# Designing a minibinder for a Yersinia pestis leucine-rich repeat protein

The site on this leucine-rich repeat domain-containing protein from Yersinia pestis posed a mixed chemical problem. Mostly loop around a short strand, it interspersed leucines and prolines with polar side chains and backbone groups, so a binder had to cover greasy surface without stranding hydrogen-bonding partners.

Target sequence: MGLNCFGISFSSPNITLDSDPTHQKLSKSGYHAIWKEWKENAVPGEGEQRGIAVERMKYCLKKNLTELNLNNLGLRSLPDILPPCTTLNVSNNYLTELPPLPANLTHLNLANNQLTKLSSHFPLPDNLTHLNLANNQLTELSGHFPLPII

Starting 94-residue binder: MSKEEILKKLEETKEELKEIIREEAKKEGIELSEEEIERQARNFLVGMLILFEEREKGNKKFKVDPLGDKAGERFLEQMFEKNSDLLKEYFELQ

In silico complex, binder last:
């Protein structure tokens, strides 16, 4: 639980916590606020298509889609939260790190990015059964001895 | 095995992977620099480590695609089985 939604009323990306099952996820407006801020924080001139990414994430959330495709959008980061999905394609970007991944993810395509590690803080989702990690820069597995540059 | 011996054997495995990658690139008519070959071999080795960790958690259906194709997936399974004792030793150092 890293989300704080006190003051969602000020479009804060943080979430106020309740005791019911919806506590484990943001409201639609909470997701949108986080994604808007992420889009607005893009470094000018780097060619990231964050606007397209946000529209795809919004559509995924609105229609409860199982697949989210953010491939080939020039992305250098992802927002701190992604919509629920079971298949995530973020291939062919310039990612160096990953945010927390959707908990029910079964298929993850990370191919052709610049990842040096998968995550230092988040385990892979428990239901993940397919991982494509081709053409990255991995030198370590999170929580383990780094592989030496041999 | 000691930590030093385990890391040395992982390097030997990486060098074996580099030779295989050179051979496959040559067959496909693809030019790779030595830096790219090293990077792909290390990426492959990390893939084997991830596969081991997930299988130890009980995720028996877990699959890693280190090269972006089915042949690479099957080759990773073969290398995983060949090196399973070494991978076990590595994770026991954690």
């Amino acid at each position: 639980m890293g989300l704080n939604c006190f003051g969602i009323s000020f479009s804060s990306p943080n979430i106020t916590l309740d005791s019911d099952p919806t506590h484990q996820k943001l409201s639609k407006s909470g997701y949108h606020a986080i994604w808007k801020e992420w889009k607005e924080n893009a470094v000018p001139g780097e060619g990231e298509q964050r606007g397209i990414a946000v529209e795809r994430m919004k559509y995924c959330l609105k229609k409860n889609l199982t697949e989210l495709n953010l491939n080939n959008l020039g992305l250098r980061s992802l927002p701190d939260i992604l919509p629920p999905c079971t298949t995530l394609n973020v291939s062919n970007n310039y990612l160096t790190e990953l945010p927390p991944l959707p908990a029910n993810l079964t298929h993850l395509n990370l191919a052709n990015n610049q990842l040096t590690k998968l995550s230092s803080h988040f385990p892979l989702p428990d239901n993940l059964t397919h991982l494509n990690l081709a053409n990255n820069q991995l030198t370590e597995l999170s929580g383990h001895f780094p592989l030496p540059i041999i | 095995m000691s930590k030093e011996e385990i890391l040395k054997k992982l390097e030997e495995t990486k060098e074996e992977l580099k030779e295989i990658i050179r051979e496959e690139a040559k067959k496909e008519g693809i030019e790779l620099s030595e830096e790219e070959i090293e990077r792909q071999a290390r990426n492959f080795l990390v893939g084997m480590l991830i596969l081991f960790e997930e299988r130890e958690k009980g995720n028996k259906k877990f699959k890693v695609d280190p090269l972006g194709d089915k042949a690479g997936e099957r080759f990773l399974e073969q290398m995983f089985e060949k090196n399973s004792d070494l991978l076990k030793e590595y994770f026991e150092l954690q």

All structures and binding outcomes here were predicted from models of the complex, not measured. Each design was compared with the template, meaning the best design up to that point. Edits always refer to binder residues.

## The binder's strand

Design 1, D65->M, left predicted binding essentially unchanged. D65 sat in the binder's short strand, pairing backbone to backbone with target L131 and L133 and resting against N132. Methionine kept all this and added a backbone bond to target A134, while binder R39 lost its bond to target N136. Main-chain pairing needs no particular side chain, which probably explained the tolerance.

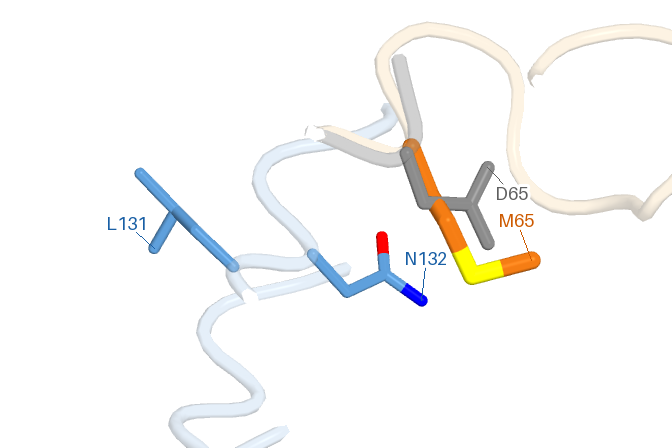
D65->M beside target L131 and N132, with the old side chain gray, the new one orange and target residues blue. Only one of the repeated predictions is pictured each time, with dashes for its possible hydrogen bonds; only those that persist from model to model count as bonds in the text.

Design 2, V64->R, was strongly disfavored by the calculation. The strand's valine had lain against target L133, and with arginine the binder could not be placed reliably. A long, charged side chain plausibly suited that nonpolar spot poorly.

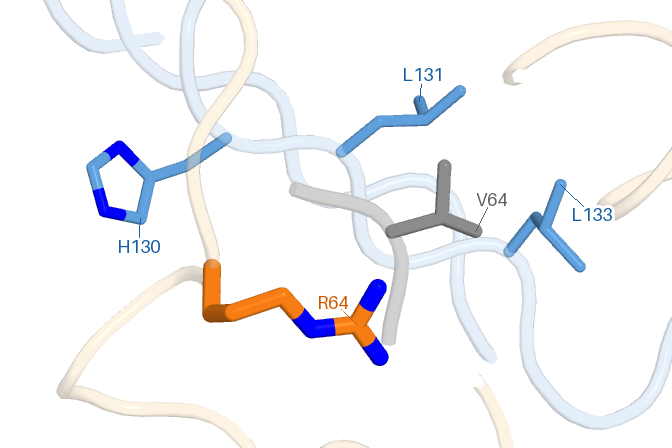
V64->R laid onto the template's pose, with target H130, L131 and L133.

## Helices 1 and 2

Design 3, L10->W/R42->S, gave a predicted gain and became the template. Neither residue at position 10, in helix 1, held a steady target contact. In helix 2, R42 had leaned on target L138 and T139, which serine only grazed. Binder N43 and V46 picked up contacts with L138 and T139 respectively, and Q40 bonded to target N135, while R39 let go of target N136. Removing a bulky arginine may have let the helix settle, though this design alone could not separate the edits.

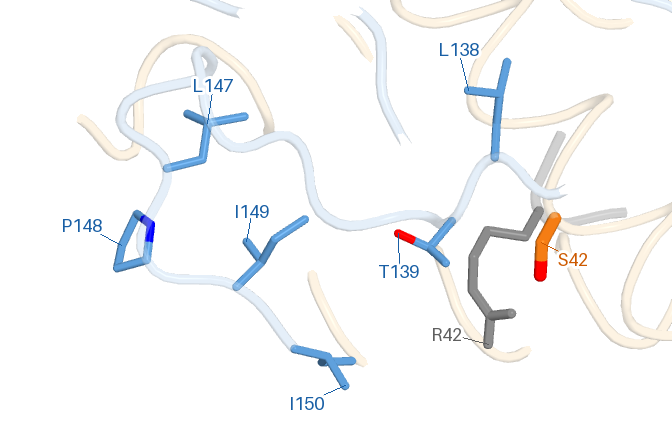
R42->S with target L138, T139 and L147 through I150.

## The strand and its flanking residues

Design 4, D65->E/L67->S, weakened the modelled interaction. Glutamate preserved the strand pairing but lost contact with target N132. In the following loop, serine brushed target A134 as leucine had. The pose shifted and binder Q40 lost its bond to target N135. Either edit could have been responsible.

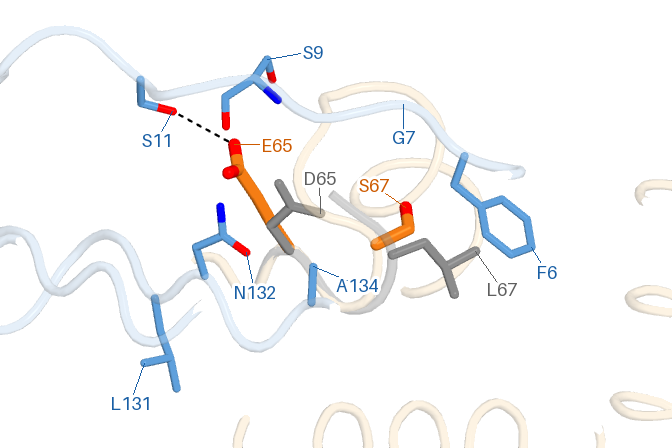
D65->E/L67->S with the old binder laid onto the new pose, showing target residues including L131, N132 and A134.

Design 5, E53->I/K57->Y, brought a large predicted loss. In the template's helix 2, E53 only skimmed target H144 and K57 had no steady partner, yet the variant had no dependable placement. Those sparse contacts did not explain the result, although replacing charged residues with hydrophobic ones might have disturbed the binder itself.

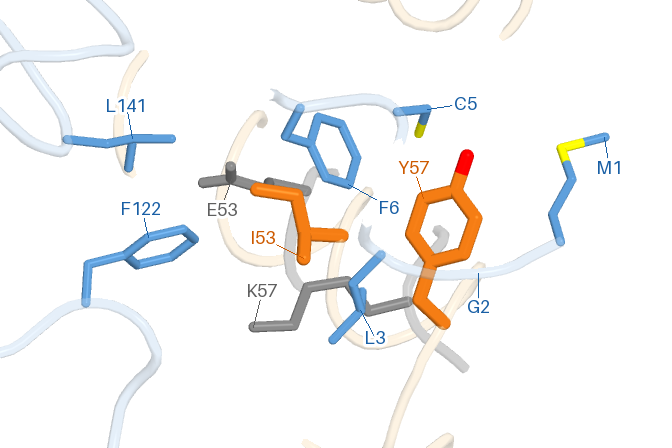
E53->I/K57->Y with target residues including F6, F122 and L141.

Design 6 tried D65->M on the current template, and the calculation showed no real preference. Methionine again retained the pairing and the contact with target N132, adding a backbone bond to A134. Binder L7 and W10 reached target F145 and L147 respectively, while V64 lost target L133. The charge at position 65 again appeared dispensable.

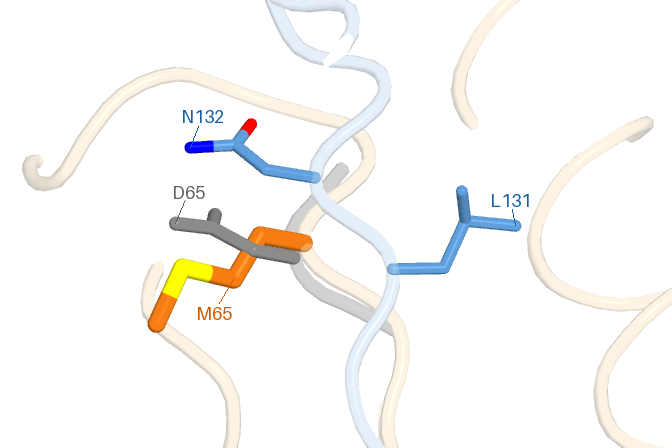
D65->M on the updated template, with target L131 and N132.

Design 7, L67->I, was disfavored by the calculation. Both isomers made only glancing contact with target A134, but binder Q40 lost its bond to target N135 and I50 came off target L131. Isoleucine branches closer to the backbone, so I would suspect an effect on the loop's shape.

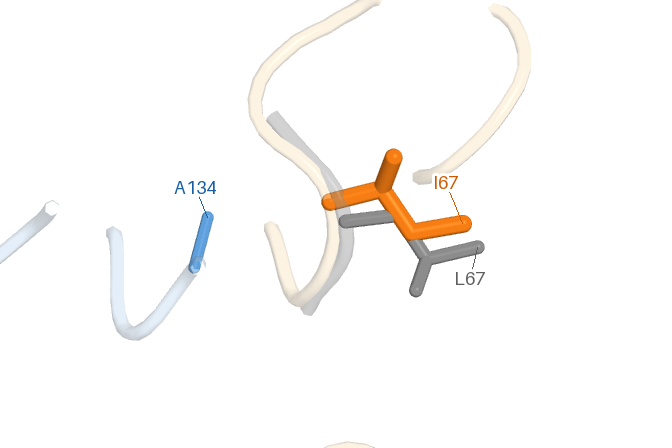
L67->I next to target A134.

## Helix 1

Design 8, W10->L, produced neither a predicted gain nor a loss. Neither side chain touched the target consistently. Binder D65 gained a backbone bond to target A134, and Q40 lost its bond to target N135. Since this reversal left R42->S as the only change from the start, serine was the likely source of design 3's gain. W10 stayed in the template.

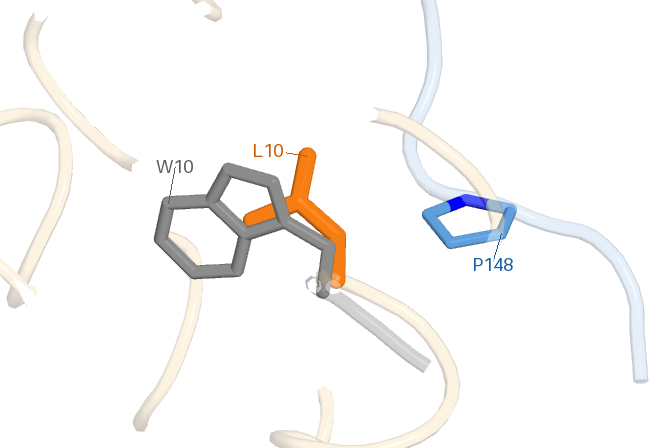
W10->L near target P148.

## The loop after the strand

With design 9, D65->E/L67->A, the modelled interaction got much weaker. Glutamate kept the pairing and the contact with target N132, and alanine still grazed target A134. Only binder V46's contact with target T139 disappeared, hardly enough to explain the drop. Every design replacing L67 had fared worse, suggesting a structural role for leucine, but D65->E was never tested alone and may have contributed.

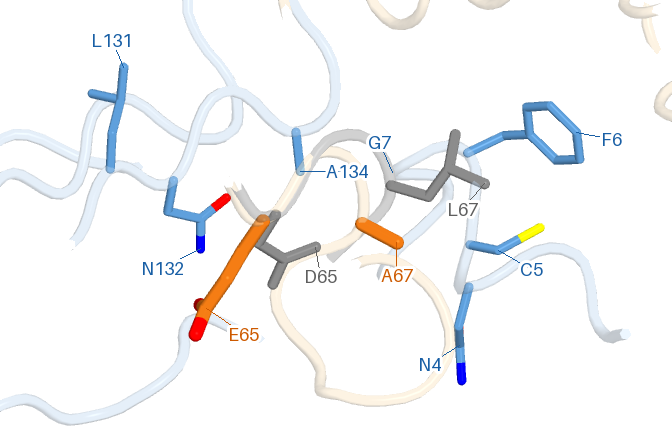
D65->E/L67->A with the old binder laid onto the new pose, showing target residues including L131, N132 and A134.

## Helices 2 and 3

Design 10, N43->I/Y90->I, came out level in the prediction. N43, in helix 2, had hydrogen-bonded to the backbone of target L133 and L138 and contacted N136. Isoleucine, with no polar side-chain group, touched N135 instead. In helix 3, I90 kept tyrosine's contact with target L147 and added F145. Binder R39 regained its bond to target N136, while Q40 lost target N135 and V46 lost target T139 and E140. Gains and losses may have cancelled, and the template stood.

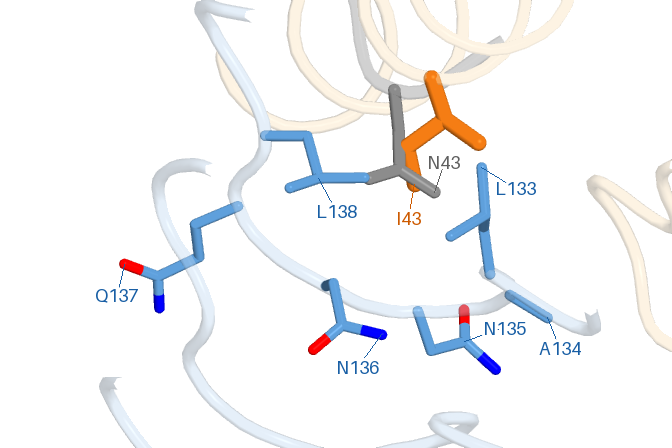
N43->I with target L133 through L138.

Design 11, E54->M, was favored by the calculation and carried forward. Glutamate, late in helix 2, had just reached target L124, whereas methionine lightly touched L124, P125, D126 and L128. Binder L49 gained target L141 and N59 bonded to the backbone of target D126, though Q40's bond to target N135 went. A neutral, flexible side chain probably suited this leucine-lined loop better, and it removed a negative charge near D126.

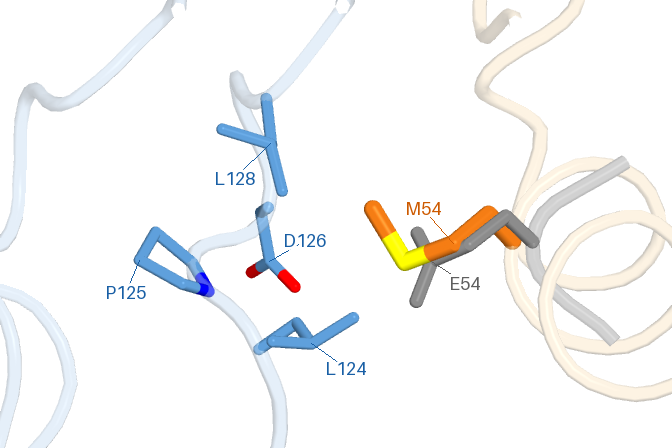
E54->M with target L124, P125, D126 and L128.

## The loop before the strand

Design 12, F62->M, made no appreciable difference to predicted binding. Phenylalanine had covered target L128, T129 and L131. Methionine held the leucines but not T129, and binder F91 lost target L141. An aromatic ring seemed unnecessary here.

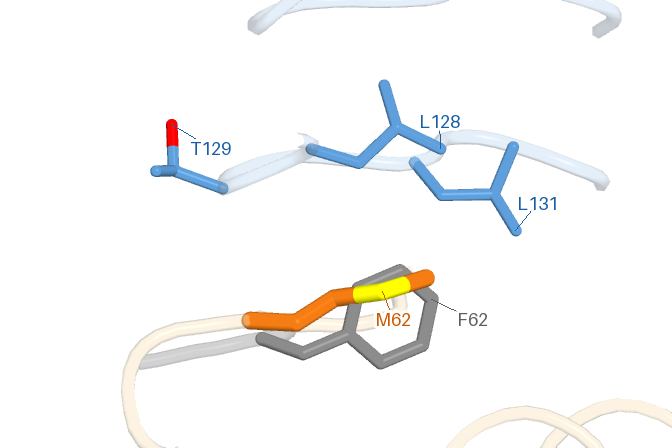
F62->M against target L128, T129 and L131.

Design 13, N59->E, caused a steep predicted loss. Asparagine had hydrogen-bonded to the backbone of target D126 and L128, while glutamate merely brushed T129. Binder L49 and F91 also came off target L141. An amide can donate hydrogen bonds to backbone carbonyls and a carboxylate cannot, so the edit likely removed an anchor while putting like charge near D126.

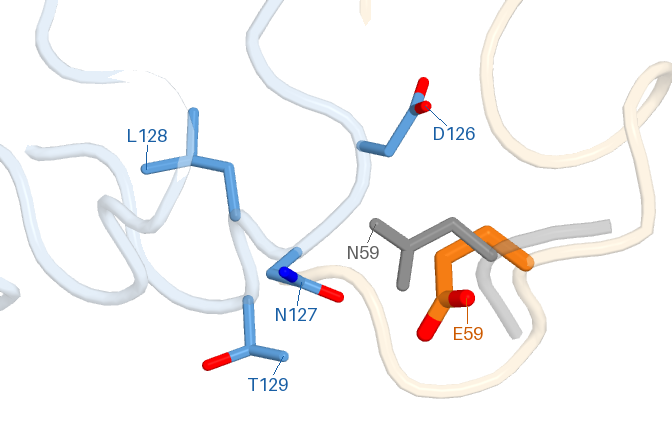
N59->E with target D126 through T129.

Design 14, F62->L, strengthened the modelled interaction and became the template. Leucine kept phenylalanine's contacts with target L128 and T129 and exchanged L131 for H130. Since methionine had offered no gain, leucine's compact, branched shape probably mattered beyond hydrophobicity alone.

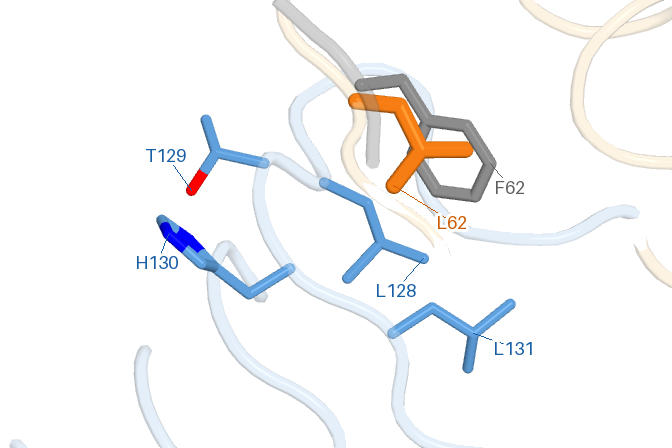
F62->L with target L128 through L131.

## Helix 1 and the target's tail

Design 15, E11->Q/I30->K, yielded a predicted gain and was kept. In helix 1, glutamate had grazed target I149, whereas glutamine settled against I150. Loop position 30 had no steady target contact with either residue. Binder L7 and W10 gained target P148, and R39 recovered its bond to the backbone of target N136. A neutral amide may have suited the nonpolar tail better, but neither edit was tested alone.

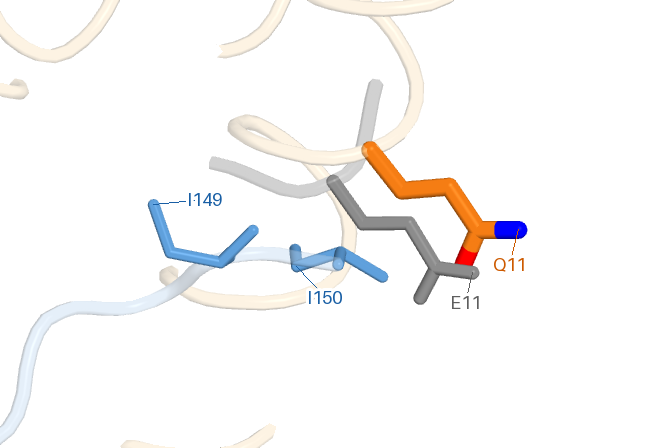
E11->Q near target I149 and I150.

## The whole interface

Design 15 was the overall best, carrying L10->W/E11->Q/I30->K/R42->S/E54->M/F62->L. It was strongly favored over the start by the calculation, and its interface was predicted with confidence.

Final sequence: MSKEEILKKWQETKEELKEIIREEAKKEGKELSEEEIERQASNFLVGMLILFEMREKGNKKLKVDPLGDKAGERFLEQMFEKNSDLLKEYFELQ

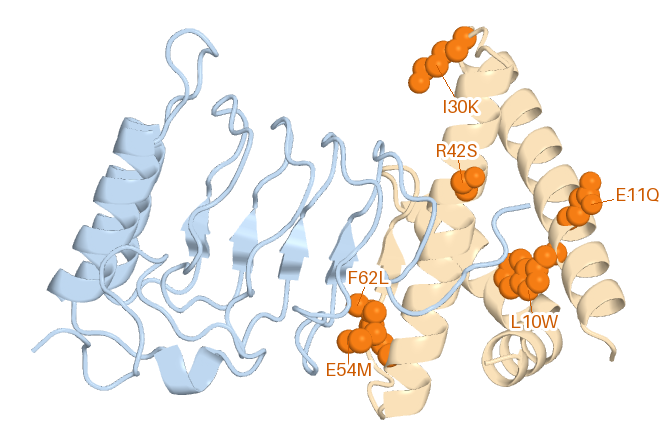
The final complex, with the target pale blue, the binder pale orange and side chains differing from the start as orange spheres.

The predictions favored a binder whose strand paired, through K63 and D65, with the backbone of target T129, L131 and L133. Beside that strand, they favored small, nonpolar V64 against target L133, leucine at 62, and N59's amide facing the backbone of target D126 and L128. Position 65 tolerated aspartate or methionine.

On helix 2, the calculation preferred methionine at 54 and, by inference, small serine at 42. Binder V46, L49 and I50 covered target L138, L147 and L118/L131 respectively, while N43 supplied hydrogen bonds that may have been replaceable. Binder Y90 and F91 met the target's L141 and F145 region, and L7, W10 and Q11 met its tail, although most of these positions were not tested individually.

The changes to avoid, according to the predictions, were arginine at 64, glutamate at 59, the E53->I/K57->Y pair, and replacing L67, whether with isoleucine alone or with serine or alanine alongside D65->E.